Target, an IS66 transposase central domain-containing protein from Burkholderiaceae: MFTDVLKSQKNKPSPRVARALEYFQALYQVEALAKGELPDGDTRASYTHRLRQQHTVPLLNTFKAWLDDLAPKVLTLP

Starting design, a 76-residue minibinder: SSEKLLKLIELMKMIVDVMLDVVENGKVDEELIEEIAELIEELDDDDDDEEDAILVKNLKIGMKLVKILVKAVQNN

Predicted structure:
């Protein structure tokens, strides 16, 4: 679905739009991994929690920092 | 417009903050989640330019992800 949207546009979306989508795709990929095969010694809950701390939290912090940087740049647009 | 783009960015920041609260603290603010969903629908305009329309779609994707994160908290 997401790749079909990008492919249907004659021009690539702006870097701003593409980057936002990349963050959401990365976040979904962590969830997909958490639903996959469990490592030995983990429960579903412990594995999901660990993956979210290792990957989701840093992704969200980076995403937030980017959004914080983006807002001042928009304020300078006509 | 610049005003609409700022509102879309602010909503995206709110979604990210909700996700952080869920993942880090197990905190689910259901009233805030519903308010964000309503604000997204208020900003969803048939006359949006291409960039704004895609950003609205991204916000809706973010809300679906919030629901996934919340299900893990509520079901576990």
């Amino acid at each position: 679905m997401f790749t079909d949207v990008l492919k249907s546009q004659k021009n690539k979306p702006s870097p701003r739009v593409a980057r936002a989508l990349e963050y959401f795709q990365a976040l979904y990929q962590v969830e997909a991994l958490a639903k996959g095969e469990l490592p030995d010694g983990d429960t579903r809950a412990s594995y999901t929690h660990r993956l979210r701390q290792q990957h989701t939290v840093p992704l969200l912090n980076t995403f937030k920092a980017w959004l914080d940087d983006l807002a001042p740049k928009v304020l300078t647009l006509p | 417009s610049s005003e609409k783009l700022l509102k879309l960015i602010e909503l995206m920041k709110m979604i990210v903050d909700v996700m952080l609260d869920v993942v880090e603290n197990g905190k689910v603010d259901e009233e805030l989640i519903e308010e964000i969903a309503e604000l997204i629908e208020e900003l969803d305009d048939d006359d949006d330019d291409e960039e704004d329309a895609i950003l609205v779609k991204n916000l809706k994707i973010g809300m679906k992800l919030v629901k996934i994160l919340v299900k893990a908290v509520q079901n576990n």

Binder helices 1 and 3 lie against a mostly helical site. Its hydrophobic surface includes target Val17, Phe24, Tyr28, Leu60, Leu67 and Val74, alongside charged Arg16, Glu31, Arg52, Lys64 and Asp68. Each design modifies the parent, the best design so far. All structures and binding effects are computed, not measured, and may be mistaken.

## Design 1

The binder takes glutamine in place of Leu5, alanine in place of Leu65 and aspartate in place of Leu69. On the target, the first leucine touches Arg16 and Val74, the second Phe24, Leu27 and Tyr28, and the third Arg52. The predicted effect on binding is a large reduction. Ala65 loses steady contact, and Asp69 pairs with target Arg52 but sits beside negative Glu31. Lost packing and repulsion probably both contribute.

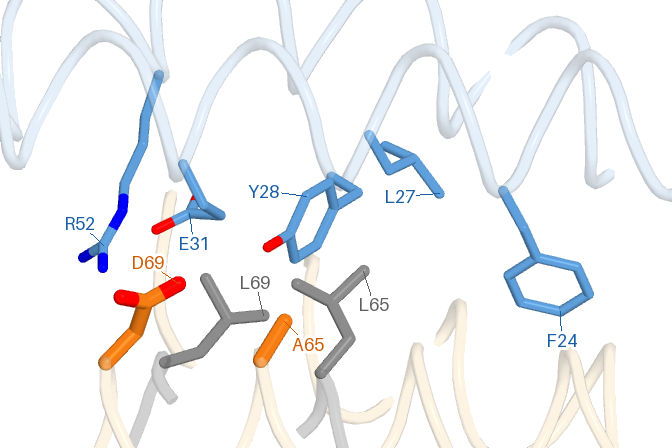
Binder Ala65 and Asp69 (orange) replace leucines (gray) near target Phe24, Tyr28, Glu31 and Arg52 (blue). Throughout, dashed lines are the polar contacts of just the one model drawn; the text counts only contacts that most of the models share.

## Design 2

The changes are tryptophan in place of both Ile9 and Ile61, and histidine in place of Leu20. The old residues' target contacts include Leu70, Phe24 and Leu60, respectively. Predicted engagement falls below the parent's. Both tryptophans reach more target residues and His20 hydrogen-bonds to target Asn61, but the bulk may disturb neighbouring packing.

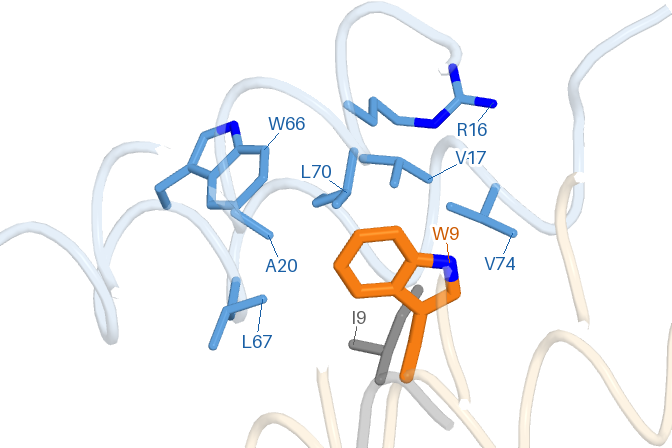
Tryptophan replaces binder Ile9 near target Val17, Trp66 and Leu70.

## Design 3

Helix 1 takes glutamate in place of Leu5, isoleucine in place of Val16 and aspartate in place of Glu24. The originals touch target Arg16, Phe63 and Val57, respectively. Bottom line: predicted binding is about the same. Glu5 forms a salt bridge with target Arg16, while Ile16 keeps valine's partners, suggesting room for another carbon.

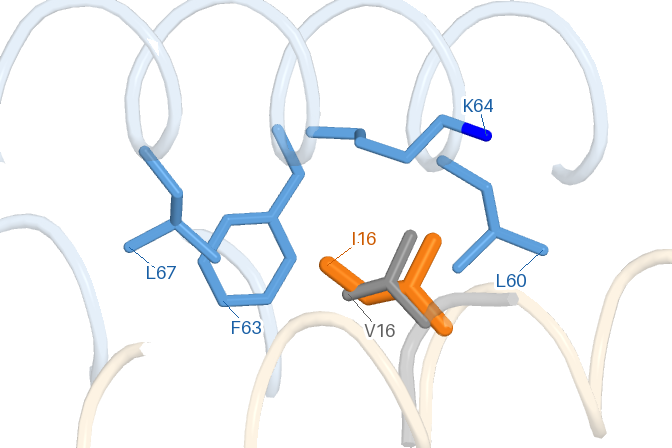
Isoleucine replaces binder Val16 near target Leu60, Phe63 and Lys64.

## Design 4

Alanine goes in place of Ser2, glutamine in place of Glu24 and methionine in place of Leu55. The serine grazes target Val74; the others meet target Val57 and Val17. Together, the changes neither help nor hurt modelled binding, probably because those contacts persist.

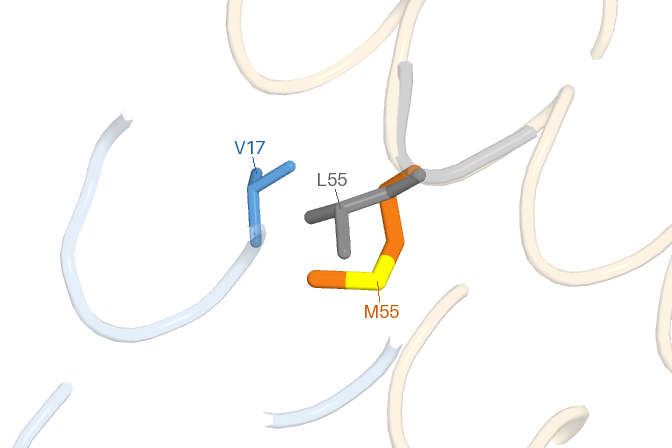
Methionine replaces binder Leu55 beside target Val17.

## Design 5

This design has arginine in place of Ile68, which rests against target Tyr28 and Glu31, and glutamine in place of Asn76, which skims target Ala45. It is a comparable predicted binder to the parent. Arg68 pairs with target Glu31, but nearby target Lys35 may offset the attraction.

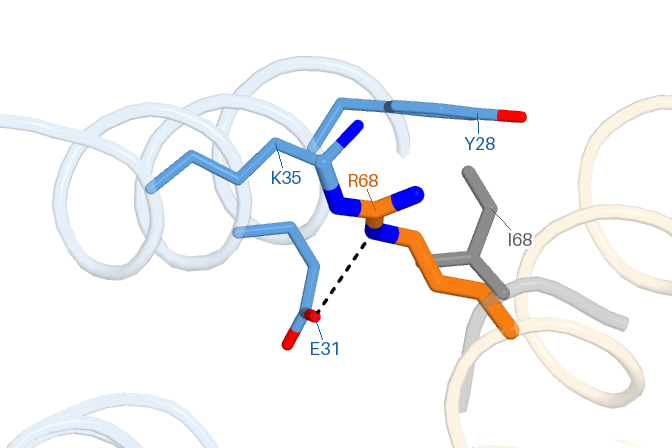
Arginine replaces binder Ile68 near target Tyr28, Glu31 and Lys35.

## Design 6

Glutamine goes in place of both Leu6, which touches target Ala71, Val74 and Leu75, and Leu65, which touches target Phe24, Leu27 and Tyr28. Computed binding holds steady. The glutamines retain target Leu75 and Leu27, respectively, so partial packing may suffice.

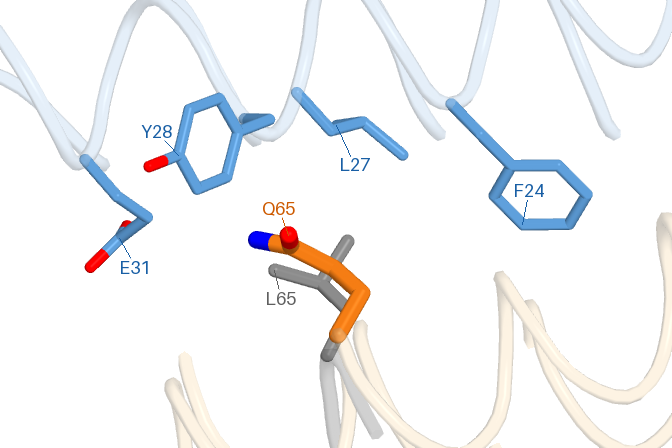
Glutamine replaces binder Leu65 near target Phe24, Leu27 and Tyr28.

## Design 7

Helix 3 takes alanine in place of Ile68, which contacts target Tyr28 and Glu31, and phenylalanine in place of Leu69, which contacts target Arg52. The predicted effect is an improvement, and both changes carry forward. Ala68 only brushes that arginine, while Phe69 lies against it. An aromatic face may suit arginine's flat, charged group, though neither change is tested alone.

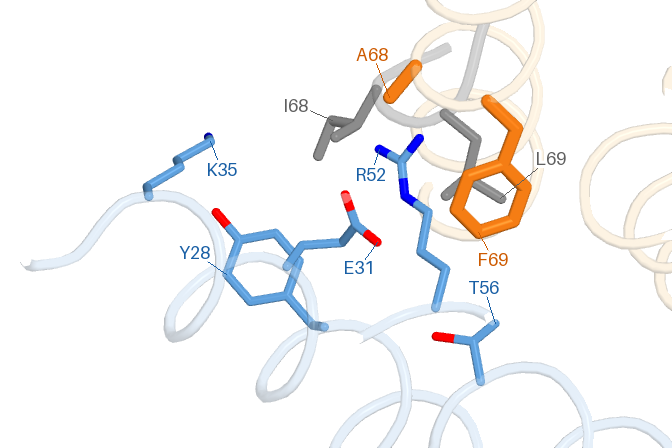
Alanine and phenylalanine replace binder Ile68 and Leu69 near target Glu31 and Arg52.

## Design 8

Aspartate goes in place of Glu10, which grazes target Ala71, and alanine in place of Val23, which meets target Arg52 and Gln53. Expected engagement is reduced relative to the parent. Asp10 has no stable contact and Ala23 keeps both partners, so the contacts offer no clear explanation.

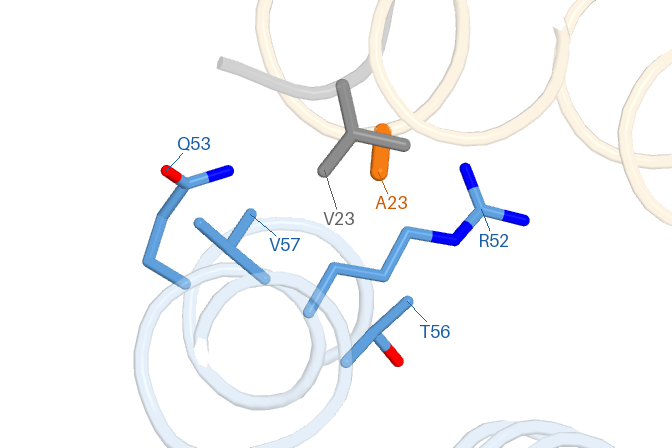
Alanine replaces binder Val23 near target Arg52 and Gln53.

## Design 9

The changes are alanine in place of Ile54, valine in place of Asn58 and isoleucine in place of Ala68. Ile54 and Asn58 touch target Leu21; Ala68 skims target Arg52. On balance, predicted binding is unaffected. Val58 meets target Ala20 and Phe24, and Ile68 regains target Tyr28 and Glu31, perhaps offsetting lost contacts.

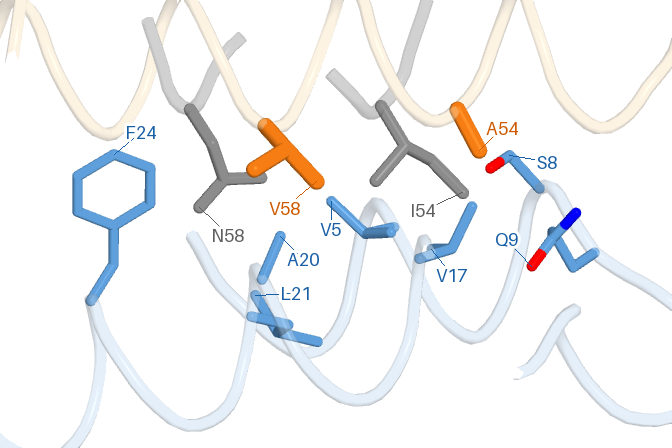
Alanine and valine replace binder Ile54 and Asn58 near target Val17, Leu21 and Phe24.

## Design 10

Phenylalanine goes in place of Leu5, which touches target Val74, and glutamine in place of the scarcely engaged Ala68. The pair neither helps nor hurts computed binding. Phe5 shifts to target Arg16 and Leu70, and Gln68 hydrogen-bonds to target Glu31, apparently an even trade for the lost packing.

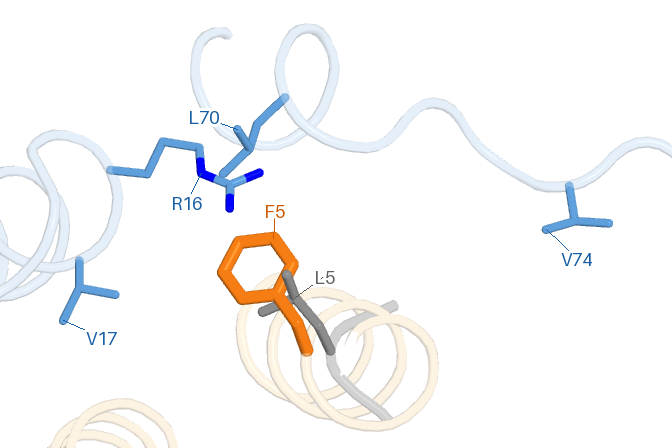
Phenylalanine replaces binder Leu5 near target Arg16, Leu70 and Val74.

## Design 11

Helix 1 takes leucine in place of Met12, which touches target Phe24 and Leu67, and tryptophan in place of Lys13, which touches target Leu67 and pairs with Asp68. This is a weaker predicted binder than the parent. Both positions keep their hydrophobic partners, but the salt bridge disappears. Tryptophan's bulk or leucine's branching may fit less well.

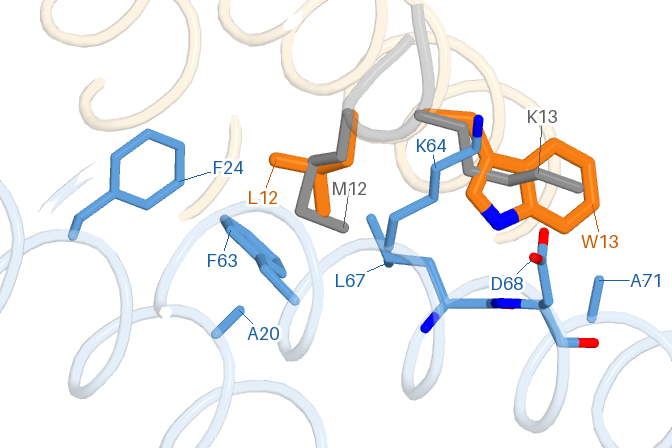
Leucine and tryptophan replace binder Met12 and Lys13 near target Phe24, Leu67 and Asp68.

## Design 12

Tyrosine goes in place of Leu6, which meets target Ala71, Val74 and Leu75, and leucine in place of Glu51, which hydrogen-bonds to target Ser14. Modelled binding declines. Tyr6 misses target Val74, and the Leu51 side chain cannot hydrogen-bond; either loss could matter.

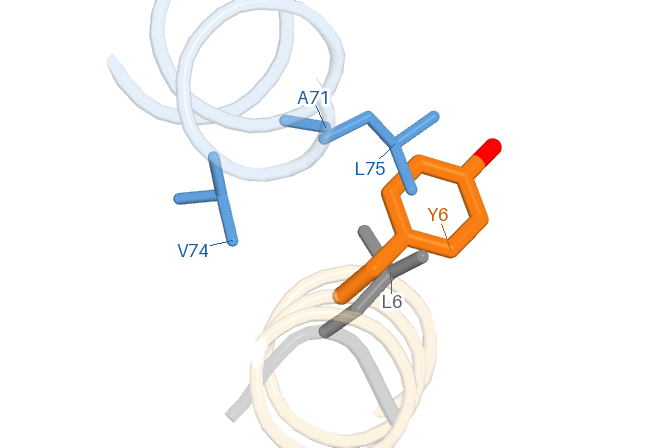
Tyrosine replaces binder Leu6 near target Ala71, Val74 and Leu75.

## Design 13

The changes are glutamate in place of Met12, which lies against target Phe24 and Leu67, and valine in place of Leu59, which lacks steady target contact. The predicted effect on binding is a reduction. Glu12 loses target Phe24, and a charge probably suits this hydrophobic patch poorly, though Val59 could also unsettle its helix.

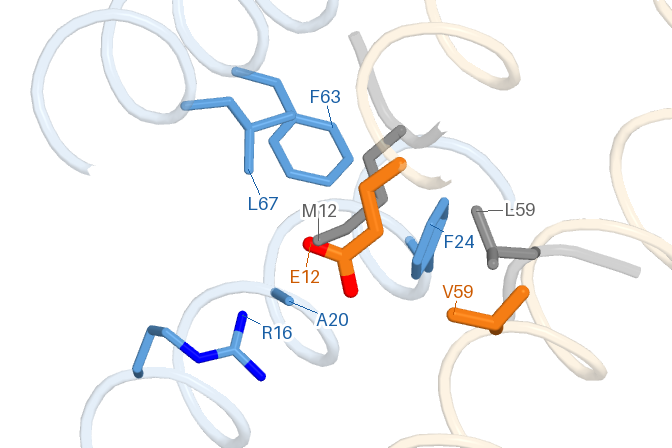
Glutamate and valine replace binder Met12 and Leu59, shown with target Phe24 and Leu67.

## Design 14

Glutamine goes in place of Asp17, the salt-bridge partner of target Lys64, and threonine in place of Ile54, which touches target Leu21. Computed engagement is lower than the parent's. Gln17 offers the lysine only a hydrogen bond, and Thr54 meets target Val17 instead. Losing the charge pair or hydrophobic surface may be responsible.

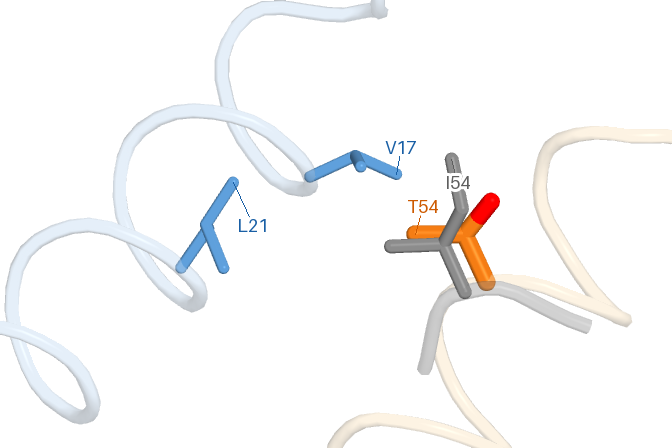
Threonine replaces binder Ile54 near target Val17 and Leu21.

## Design 15

The binder takes leucine in place of Lys13, asparagine in place of Glu51 and glutamine in place of Asn76. Lys13 contacts target Leu67 and Asp68, Glu51 target Ser14 and Val17, and Asn76 nothing steadily. Bottom line: improved predicted binding, and all three changes carry forward.

Leu13 gives up the salt bridge but stays against target Leu67, which may prefer a nonpolar neighbour. Asn51 keeps a hydrogen bond to the backbone of target Ser14 without carrying a charge, and Gln76 remains free. The credit cannot be divided.

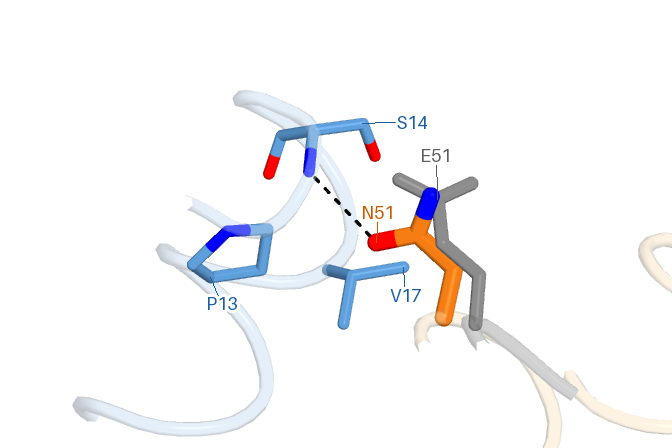
Asparagine replaces binder Glu51 near target Pro13, Ser14 and Val17.

## Design 16

Tyrosine goes in place of both Leu5 and Phe69, and methionine in place of Asn51. The originals contact target Val74, Arg52 and Ser14, respectively. The combination hurts predicted binding. Tyr5 hydrogen-bonds to target Arg16 and Tyr69 adds target Glu31, but Met51 loses the hydrogen bond to the serine, a possible cost shared with design 12.

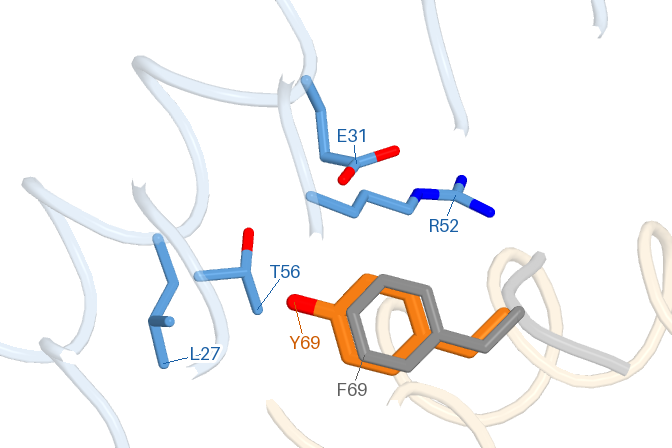
Tyrosine replaces binder Phe69 near target Glu31 and Arg52.

## Design 17

Two starting residues return: lysine in place of Leu13, which touches target Leu67, and isoleucine in place of Ala68, which grazes target Arg52. The result is a weaker predicted binder. Lys13 regains its salt bridge with target Asp68, while Ile68 makes only glancing contact. Since design 9 tolerates Ile68, losing Leu13 is the likelier cause.

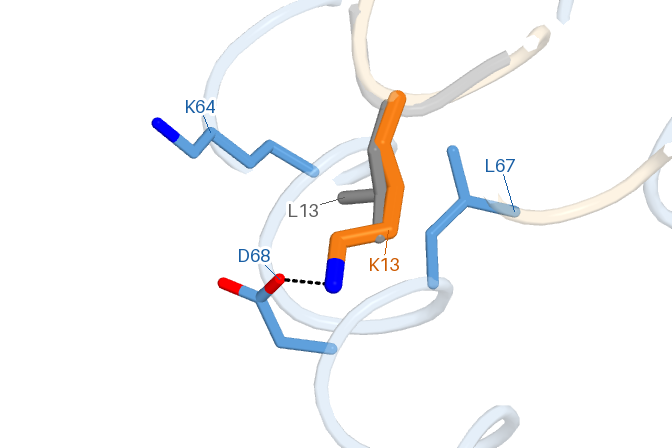
Lysine replaces binder Leu13 near target Leu67 and Asp68.

## Design 18

The changes are arginine in place of Val16, aspartate in place of Val23 and glutamate in place of Leu59. Val16 nestles against target Leu60, Phe63 and Lys64, Val23 meets target Arg52, and Leu59 skims target Phe24. Predicted binding declines sharply, and no reliable bound arrangement emerges. Contacts cannot be read, but charge at the two packed positions is a plausible cause.

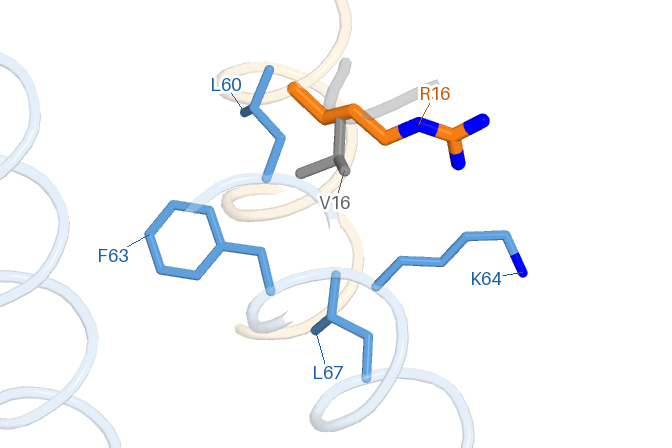
Arginine replaces binder Val16, shown with target Leu60, Phe63 and Lys64.

## Design 19

Methionine goes in place of Leu20, which touches target Val57 and Leu60, and lysine in place of Leu65, which touches target Tyr28 and Glu31. The computed effect on binding is a large reduction. Met20 keeps only target Leu60, Lys65 keeps only target Tyr28, and binder Asp17 loses its salt bridge. Partly burying lysine's charge may contribute, given that design 6 tolerates neutral glutamine there.

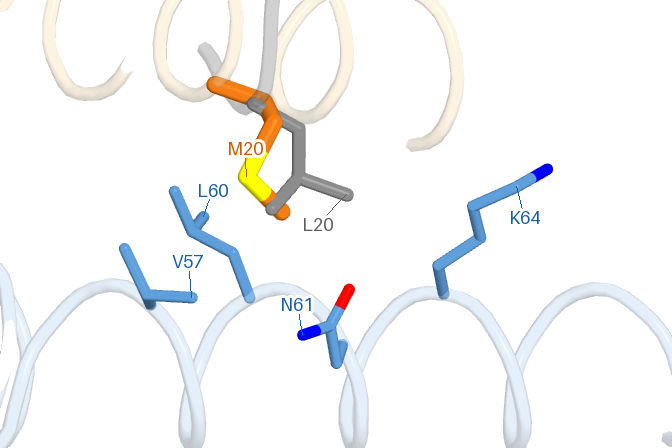
Methionine replaces binder Leu20 near target Val57 and Leu60.

## What the predictions favor

The best overall is design 15, carrying Leu13, Asn51, Ala68, Phe69 and Gln76: SSEKLLKLIELMLMIVDVMLDVVENGKVDEELIEEIAELIEELDDDDDDENDAILVKNLKIGMKLVKAFVKAVQNQ

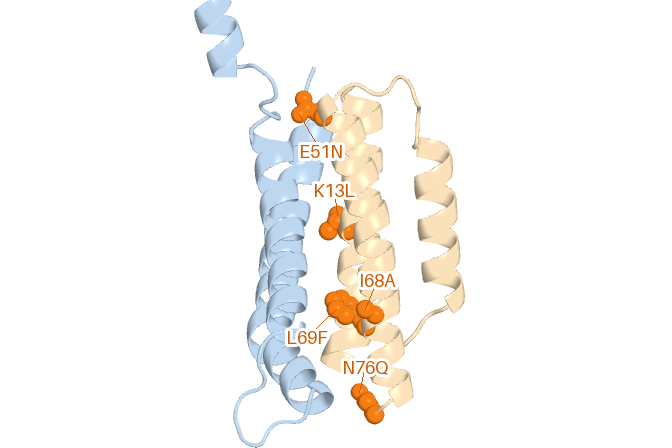
The final complex, with the target pale blue, the binder pale orange and side chains changed from the start as orange spheres.

Because changes always come in groups, preferences at single positions are inferences. On binder helix 1, the predictions favor medium-sized hydrophobic residues at 9, 12, 13, 16, 20 and 23, covering target Phe24 and the stretch from Arg52 to Val74. They also favor keeping Asp17 opposite target Lys64.

On helix 3, they favor a hydrogen-bonding residue at 51 for target Ser14, an uncharged side chain of about leucine's size at 65, and phenylalanine at 69 against target Arg52, with alanine at 68. Binder positions 5, 24 and 68 accept several side chains.

Avoid charge at binder positions 12, 16, 23, 65 and 69, and be wary of tryptophan at 9, 13 and 61. Extra contacts or salt bridges do not by themselves ensure better predicted binding.